The target is a peroxiredoxin from Bacteroidota, a member of an enzyme family that reduces peroxides using a reactive cysteine.

Target sequence: MGGKAPNFTLNNVLGNPVSLRDIKQKYLLIDFWASWCRPCRRENKNLVNVYKKYKNKGFSIVSISLDEYSKKEDWIKAIKSDGLAWTQLSDLKGMESPVALLYRVAKLPQNFLVDADGIIIAKDLYETDLEKYLEKILYPQK

The starting design is a minibinder of 64 residues: QNFSEEFADDVEIYLKFMRALIRKIRKLASSGGDGREEIEEYLELLKEVFNEMANLFRKAAANQ

The site is made largely of loops. On the target, W36, C37 and P39 lie beside the positively charged R38 and R42. Target M95 and the acidic E68 and E96 form another patch, and a third runs from L101 to L108. The binder meets this surface with two helices.

All structures and outcomes here are computed predictions, and none comes from an experiment. Each round mutates the current lead, the best design so far, and mutations always name binder residues.

## Round 1: D10A+A20Y+K24R+Y42M

In the binder's first helix, D10 grazes target P39, A20 rests on target M95 and E96, and K24 also meets E96. From the second helix, Y42 touches target E96 and L101 and hydrogen bonds to the E96 backbone.

The predicted binding call for this variant is a large loss. Y20 keeps alanine's partners, but A10 and R24 have no stable contact, and M42 retains only target L101. Methionine cannot replace the tyrosine hydroxyl's hydrogen bond, which may explain part of the drop.

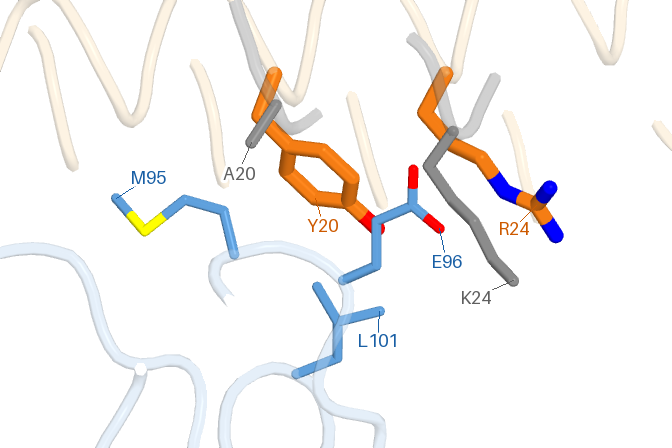
A20Y and K24R near target M95, E96 and L101, with old side chains in gray, new ones in orange and target residues in blue. Throughout, dashed lines are the polar contacts of just the one model drawn; the text goes by what most predictions agree on, which may be fewer bonds.

## Round 2: Y14F+K16L+L45K+V49I

Binder Y14 lies against target K107, and K16 against target W36 and M95. On the second helix, L45 covers target L101, R104 and A106, and V49 shares A106.

Modelled engagement of the target wanes sharply. F14, L16 and I49 keep the same partners. K45 hydrogen bonds to the target L101 backbone but brings a positive charge close to target R104. Repulsion is a plausible cost, and binder Y42 also loses its hydrogen bond.

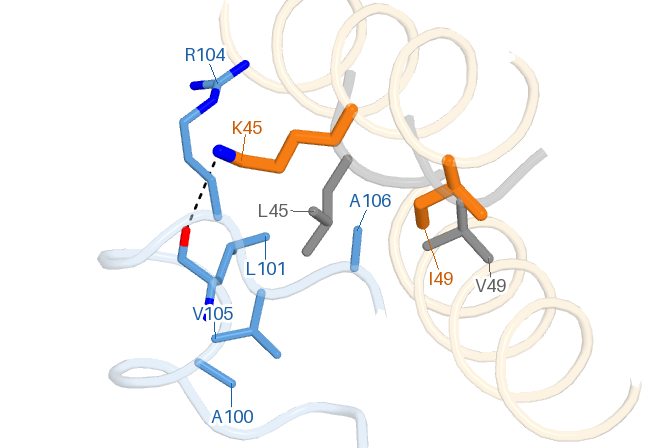
L45K and V49I beside target L101, R104 and A106.

## Round 3: E5R+E6L+L21F+R23K

Early in the first helix, E5 and E6 skim target R38 and R42, respectively. Farther along, L21 touches target E96, and R23 forms salt bridges with target E68 and E96.

Under these mutations, the interface is expected to weaken. F21 shifts to target A106, K23 bridges only to target E96, and R5 and L6 offer little contact. The missing salt bridge may matter, as may the renewed loss of binder Y42's hydrogen bond.

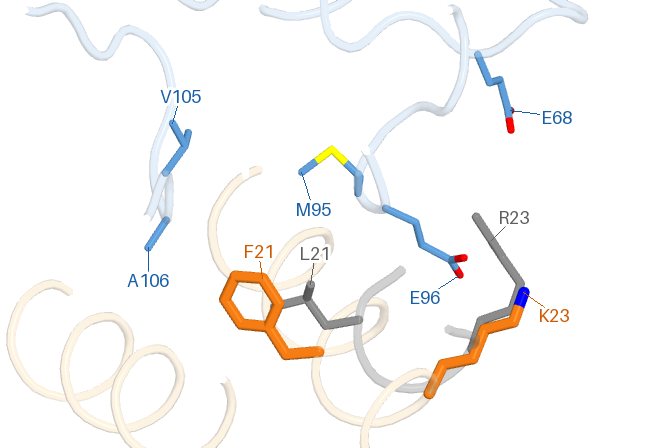
L21F and R23K with target E68, M95, E96 and A106.

## Round 4: K16R+E41Q

Binder K16 leans on target W36 and M95, while E41, in the second helix, meets target L101.

With this pair in place, the binder is predicted to hold the target about as before. Both new residues keep those partners, suggesting that these contacts depend more on the carbon stems than on the polar tips.

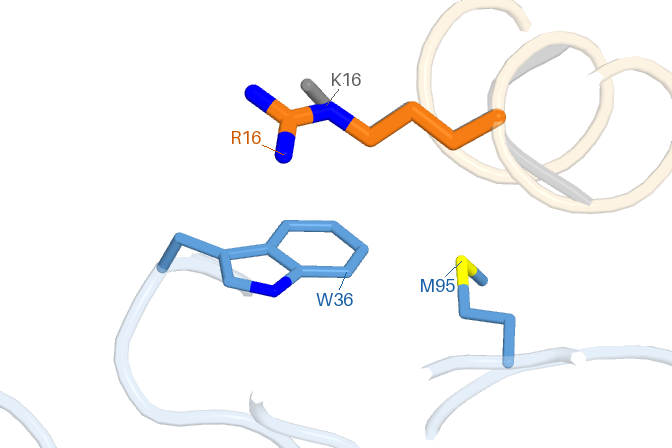
K16R beside target W36 and M95.

## Round 5: F17L+A20S+K24L+E52N

Binder F17, midway along the first helix, spreads across target L66, M95 and V105 through L108. A20 touches target M95 and E96, K24 touches target E96, and E52 in the second helix brushes target A106.

Once these mutations are introduced, the design becomes a weaker binder in the model. L17 reaches only target M95 and K107, S20 keeps target M95, and L24 adds target L101. N52 hydrogen bonds to the target A106 backbone, but binder Y42 loses its own bond. That loss and thinner packing at position 17 may outweigh the additions.

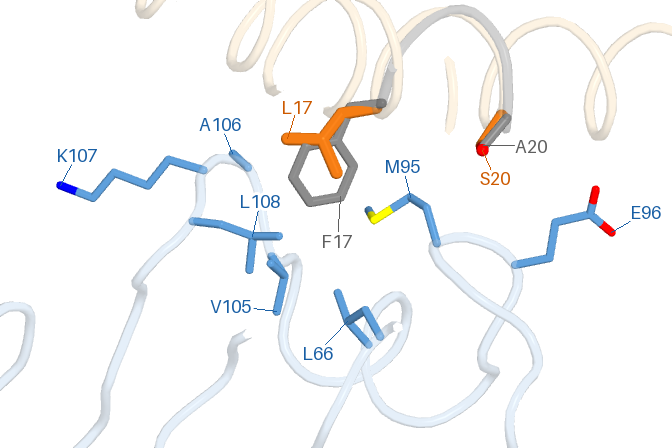
F17L and A20S among target L66, M95, E96 and K107.

## Round 6: I13T+F17M+A20Q+Y42R

The starting design is still the current lead. Its I13 touches target P39, F17 spans target L66, M95 and V105 through L108, A20 sits on target M95 and E96, and Y42 bonds to the target E96 backbone.

The computed binding call is a gain, and this variant becomes the current lead. T13 meets target C37, and M17 preserves much of the ring's packing. Q20 touches target E68 and hydrogen bonds to the target M95 backbone, while binder R42 bonds to the backbones of both target M95 and E96. Binder K27 also gains a salt bridge to target E96. Long hydrogen bond donors probably suit this acidic loop, though no single mutation can take the credit.

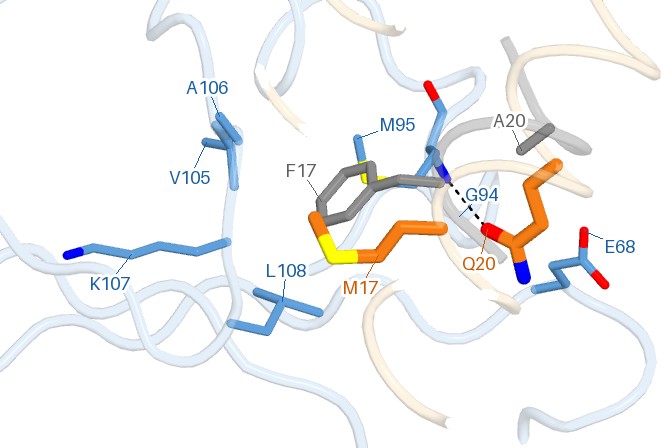
F17M and A20Q with target E68, M95, A106, K107 and L108.

## Round 7: D9W+L45V

Binder D9 rests on target R38 and P39 and forms salt bridges with target R38 and R42. L45 contacts target L101, R104 and A106.

Predicted engagement persists roughly unchanged, so neither mutation is kept. W9 retains the packing without the salt bridges, and V45 reaches only target R104. A new bridge from binder E6 to target R42 may partly compensate.

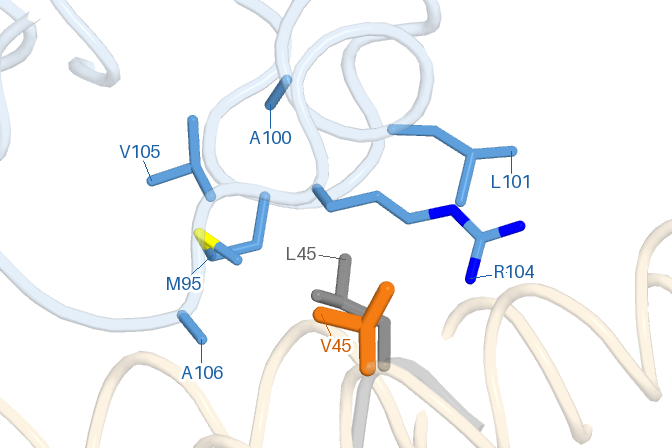
L45V near target L101, R104 and A106.

## Round 8: E41I+V49I

Both positions lie on the second helix, E41 against target L101 and V49 against target A106.

Under E41I+V49I, the modelled interface becomes weaker. The isoleucines keep the same partners, although binder R42 no longer nestles against target E96. These small contact changes do not clearly explain the result.

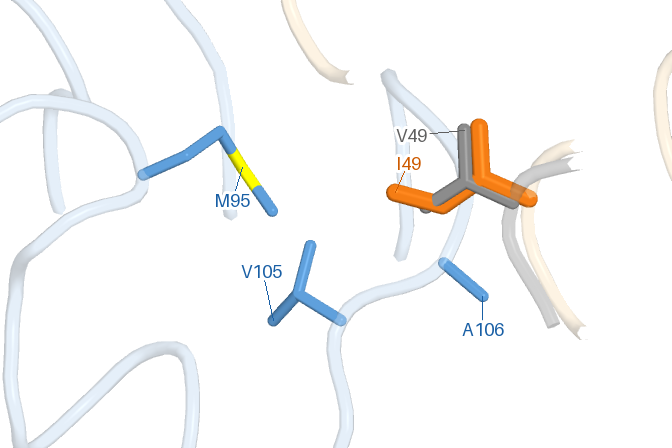
V49I beside target M95, V105 and A106.

## Round 9: E6R+E52N

In the current lead, E6 lies against target R42, and E52 against target A106 and K107.

With E6R+E52N, the binder is predicted to grip the target more tightly, and both mutations are carried forward. N52 hydrogen bonds to the target A106 backbone, while R6 stays against target R42 despite their like charges. The amide's bond seems the likelier benefit, but the two mutations are not tested separately. The same bond appears in round 5, so it cannot guarantee a gain.

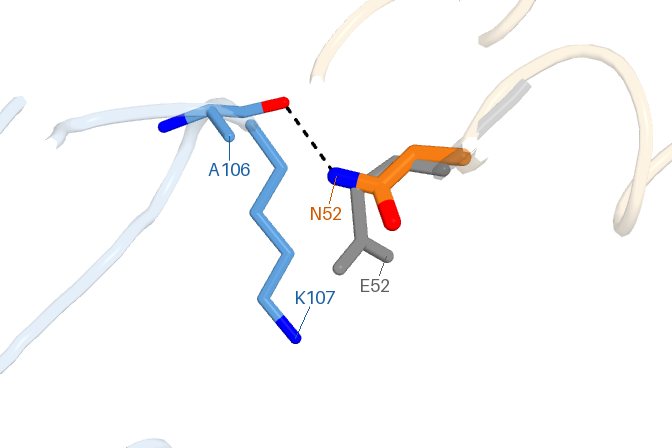
E52N next to target A106 and K107.

## Round 10: K16R+E41Q

This pair returns on the updated lead, where K16 touches only target W36 and E41 still meets target L101.

Once it is introduced, the design is expected to be neither a tighter nor a weaker binder. R16 and Q41 preserve those contacts, again suggesting that position 41 does not need its negative charge.

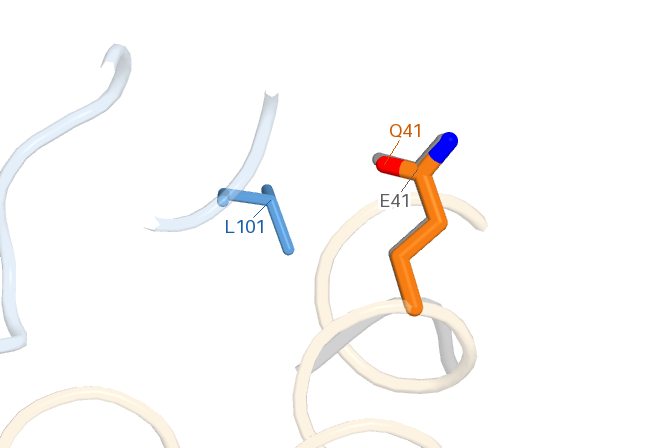
E41Q beside target L101.

## Round 11: K16R+E48A

Binder K16 rests on target W36, while E48, on the second helix, only skims target R104 and A106.

The predicted binding call is essentially no change. R16 stays on target W36, and A48 grazes target A106. The glutamate apparently contributes little from this peripheral position.

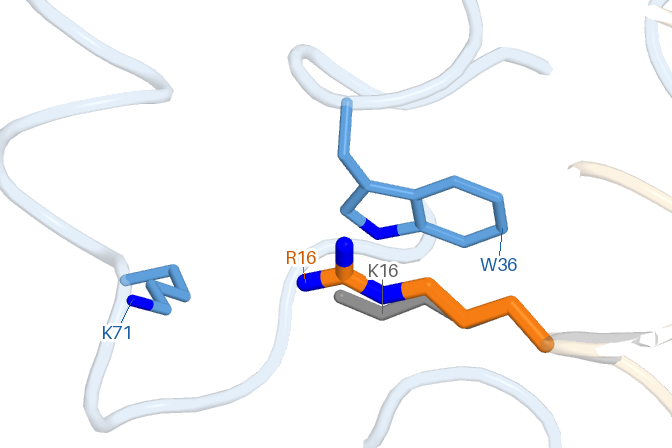
K16R with target W36 and K71.

## Round 12: T13V+K16A+M17L+E48D

Binder T13 contacts target W36 and C37, and K16 shares W36. M17 covers target M95 and V105 through L108, while E48 brushes target R104 and A106.

Computed engagement holds about level, and the current lead stays. V13 adds target P39 and L108, whereas L17 gives up target V105 and A106. A16 still touches target W36, and D48 remains marginal. Extra nonpolar packing at position 13 may offset what position 17 surrenders.

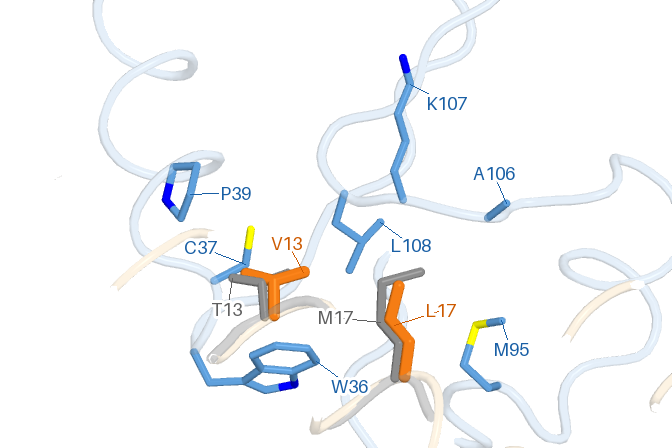
M17L and T13V among target W36, C37, P39, M95 and L108.

## Round 13: D10I+K16L+K24R+R42L

Binder D10 lightly touches target P39 and R42, K16 meets target W36, and K24 meets target E96. Binder R42 lies on target E96 and L101 and bonds to the target M95 and E96 backbones.

Under these mutations, the interface is predicted to weaken. I10 settles on target P39, and L16 and R24 keep their partners, but L42 holds only target L101. Leucine's side chain cannot donate hydrogen bonds, which is the likeliest cost.

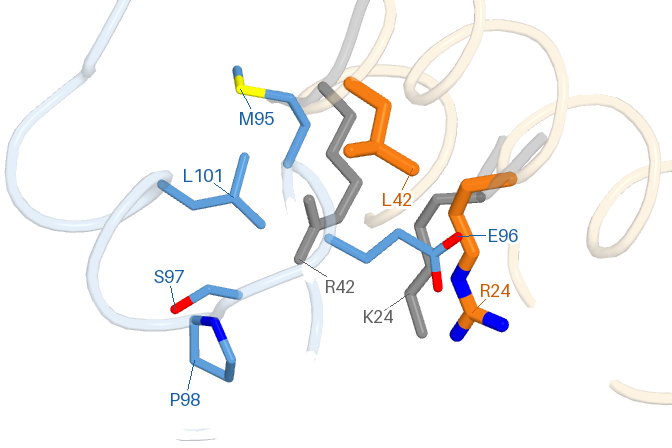
R42L and K24R near target M95, E96 and L101.

## Round 14: K16R+K59E

Binder K16 lies on target W36, while K59, late in the second helix, has no lasting contact with the target.

With both mutations, the binder is expected to bind much as before. R16 keeps target W36 and E59 stays off the interface, which probably explains why the charge reversal is tolerated.

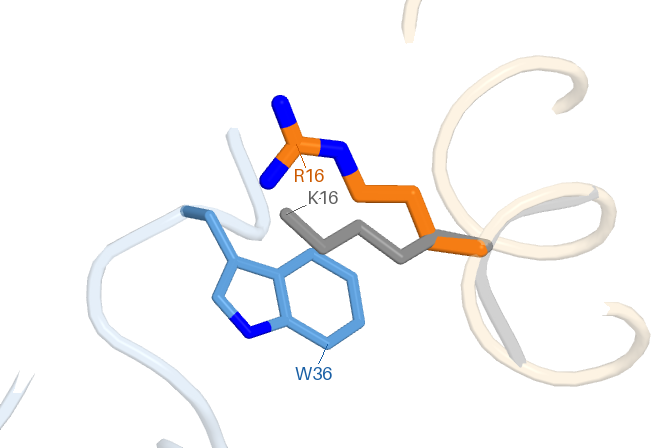
K16R against target W36.

## Round 15: Q20L+E41M+R42Q+E48M

Binder Q20 touches target E68 and bonds to the target M95 backbone, and binder R42 bonds to both M95 and E96. E41 meets target L101, and E48 grazes target R104 and A106.

Once this set is introduced, the design becomes a weaker binder by prediction. L20 retains target M95, M41 retains target L101, and Q42 hardly reaches the target. M48 packs against target R104 and A106, and binder R6 finds a salt bridge with target E127. These additions apparently cannot replace the backbone bonds lost at positions 20 and 42.

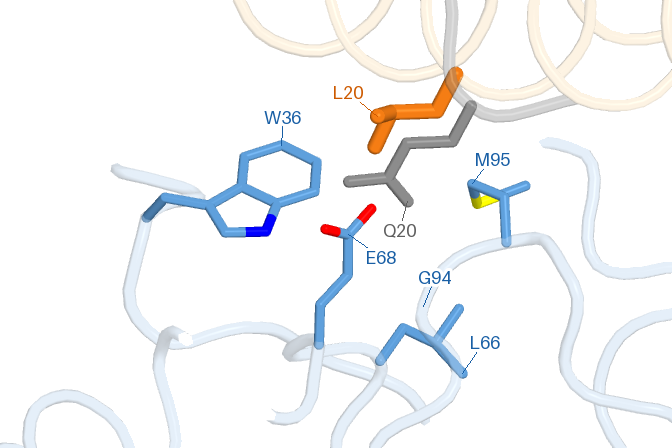
Q20L with target E68, G94 and M95.

## Round 16: D9R+Y14M+L21M+R42T

Binder D9 touches target R38 and P39 and pairs with target R42. Y14 rests on target K107, L21 on target M95, and binder R42 bonds to the target M95 and E96 backbones.

The modelled binding call is a loss. R9 trades a salt bridge for a like charge near target R38. M21 keeps its partner, but M14 only brushes target K107, and T42 only target L101. Repulsion and missing hydrogen bonds could both contribute, even though binder R6 again pairs with target E127.

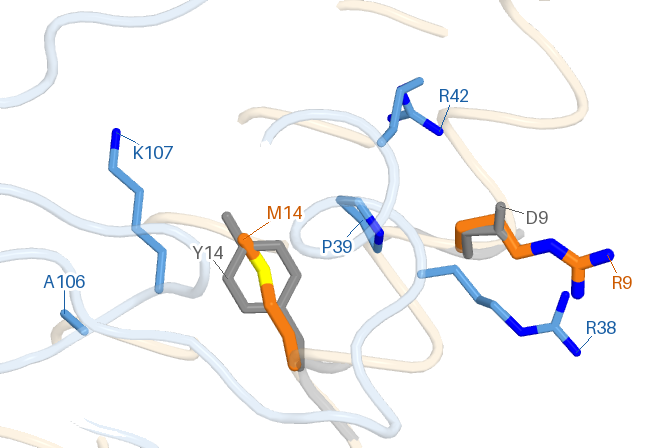
D9R and Y14M near target R38, P39, R42 and K107.

## Round 17: R6L+K16R

Binder R6 lies against the similarly charged target R42, and K16 against target W36.

Predicted engagement remains about the same. L6 and R16 keep those partners. Removing the like charge brings no evident benefit, so position 6 appears permissive, which fits the idea that N52 matters more in round 9.

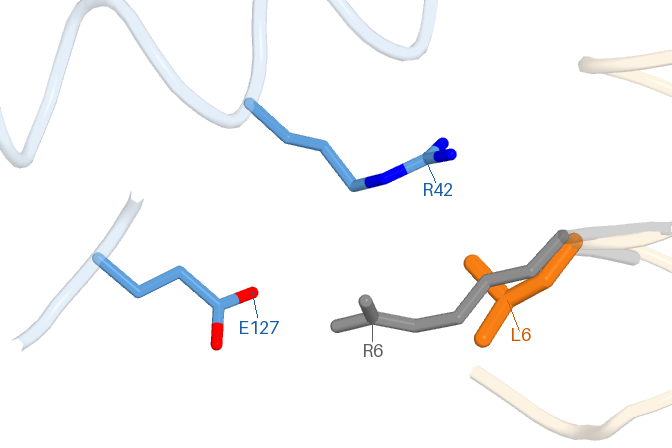
R6L with target R42 and E127.

## Round 18: M17E+K27L+E41R+E48L

Binder M17 sits among target M95 and V105 through L108, and K27 forms a salt bridge with target E96. E41 touches target L101, and E48 skims target R104 and A106.

Under these mutations, the interface is expected to become far weaker. The binder cannot be placed reliably, so its new contacts are unknown. Putting a carboxylate into the largely nonpolar surroundings of position 17 is a plausible cause, perhaps compounded by removing the charge at position 27.

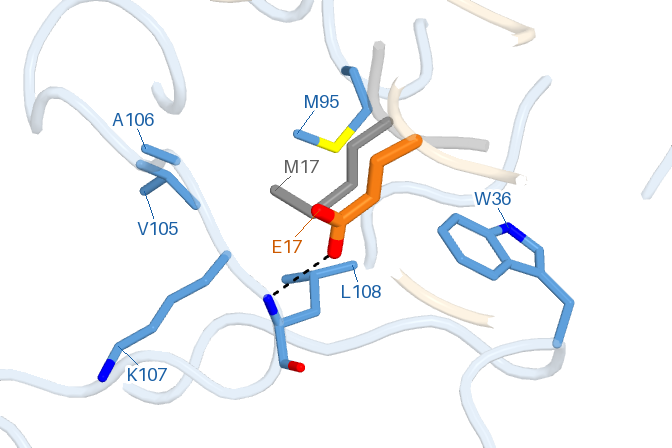
M17E with target M95, V105, A106, K107 and L108.

## Round 19: K16R+L21I

On the first helix, K16 contacts target W36 and L21 contacts target M95.

With K16R+L21I, the binder is predicted to hold the target about as before, and the current lead stays. Both contacts survive, and isoleucine presumably offers the methionine much the same nonpolar surface as leucine.

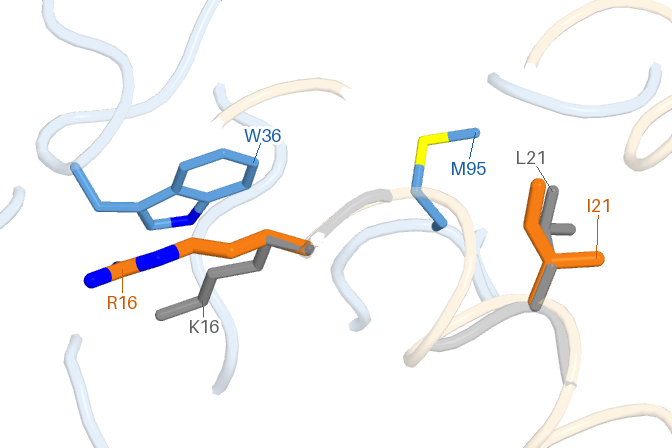
K16R and L21I beside target W36 and M95.

## The final design

The best design combines I13T+F17M+A20Q+Y42R from round 6 with E6R+E52N from round 9. Its predicted binding is far better than that of the starting design, and its interface is modelled with confidence.

Final sequence: QNFSERFADDVETYLKMMRQLIRKIRKLASSGGDGREEIEERLELLKEVFNNMANLFRKAAANQ

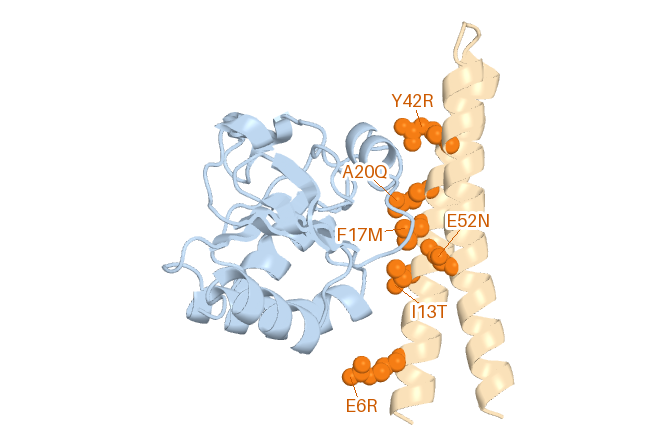
The final complex, with the target in pale blue, the binder in pale orange and side chains that differ from the start as orange spheres.

## What this target wants from a binder

The predictions favor hydrogen bonds to the target's loop backbones: binder R42 to target M95 and E96, Q20 to target M95, and N52 to target A106. They also favor a sizeable nonpolar residue such as methionine at binder position 17, with nonpolar support at 21, 45 and 49. Around this core, binder R23 and K27 complement the target's acidic patch, and D9 faces its arginines. Because the mutations come in groups, these individual roles are inferences.

Binder positions 6, 16, 48 and 59 appear tolerant, and position 13 accepts threonine or valine in the combinations tried. The predictions argue against a negative charge at binder position 17, and against positive charges at 9 and 45, next to target arginines. Most consistently, they argue against side chains at binder position 42 that fail to bond to the target backbone: every variant carrying methionine, leucine, glutamine or threonine there is predicted to bind more weakly.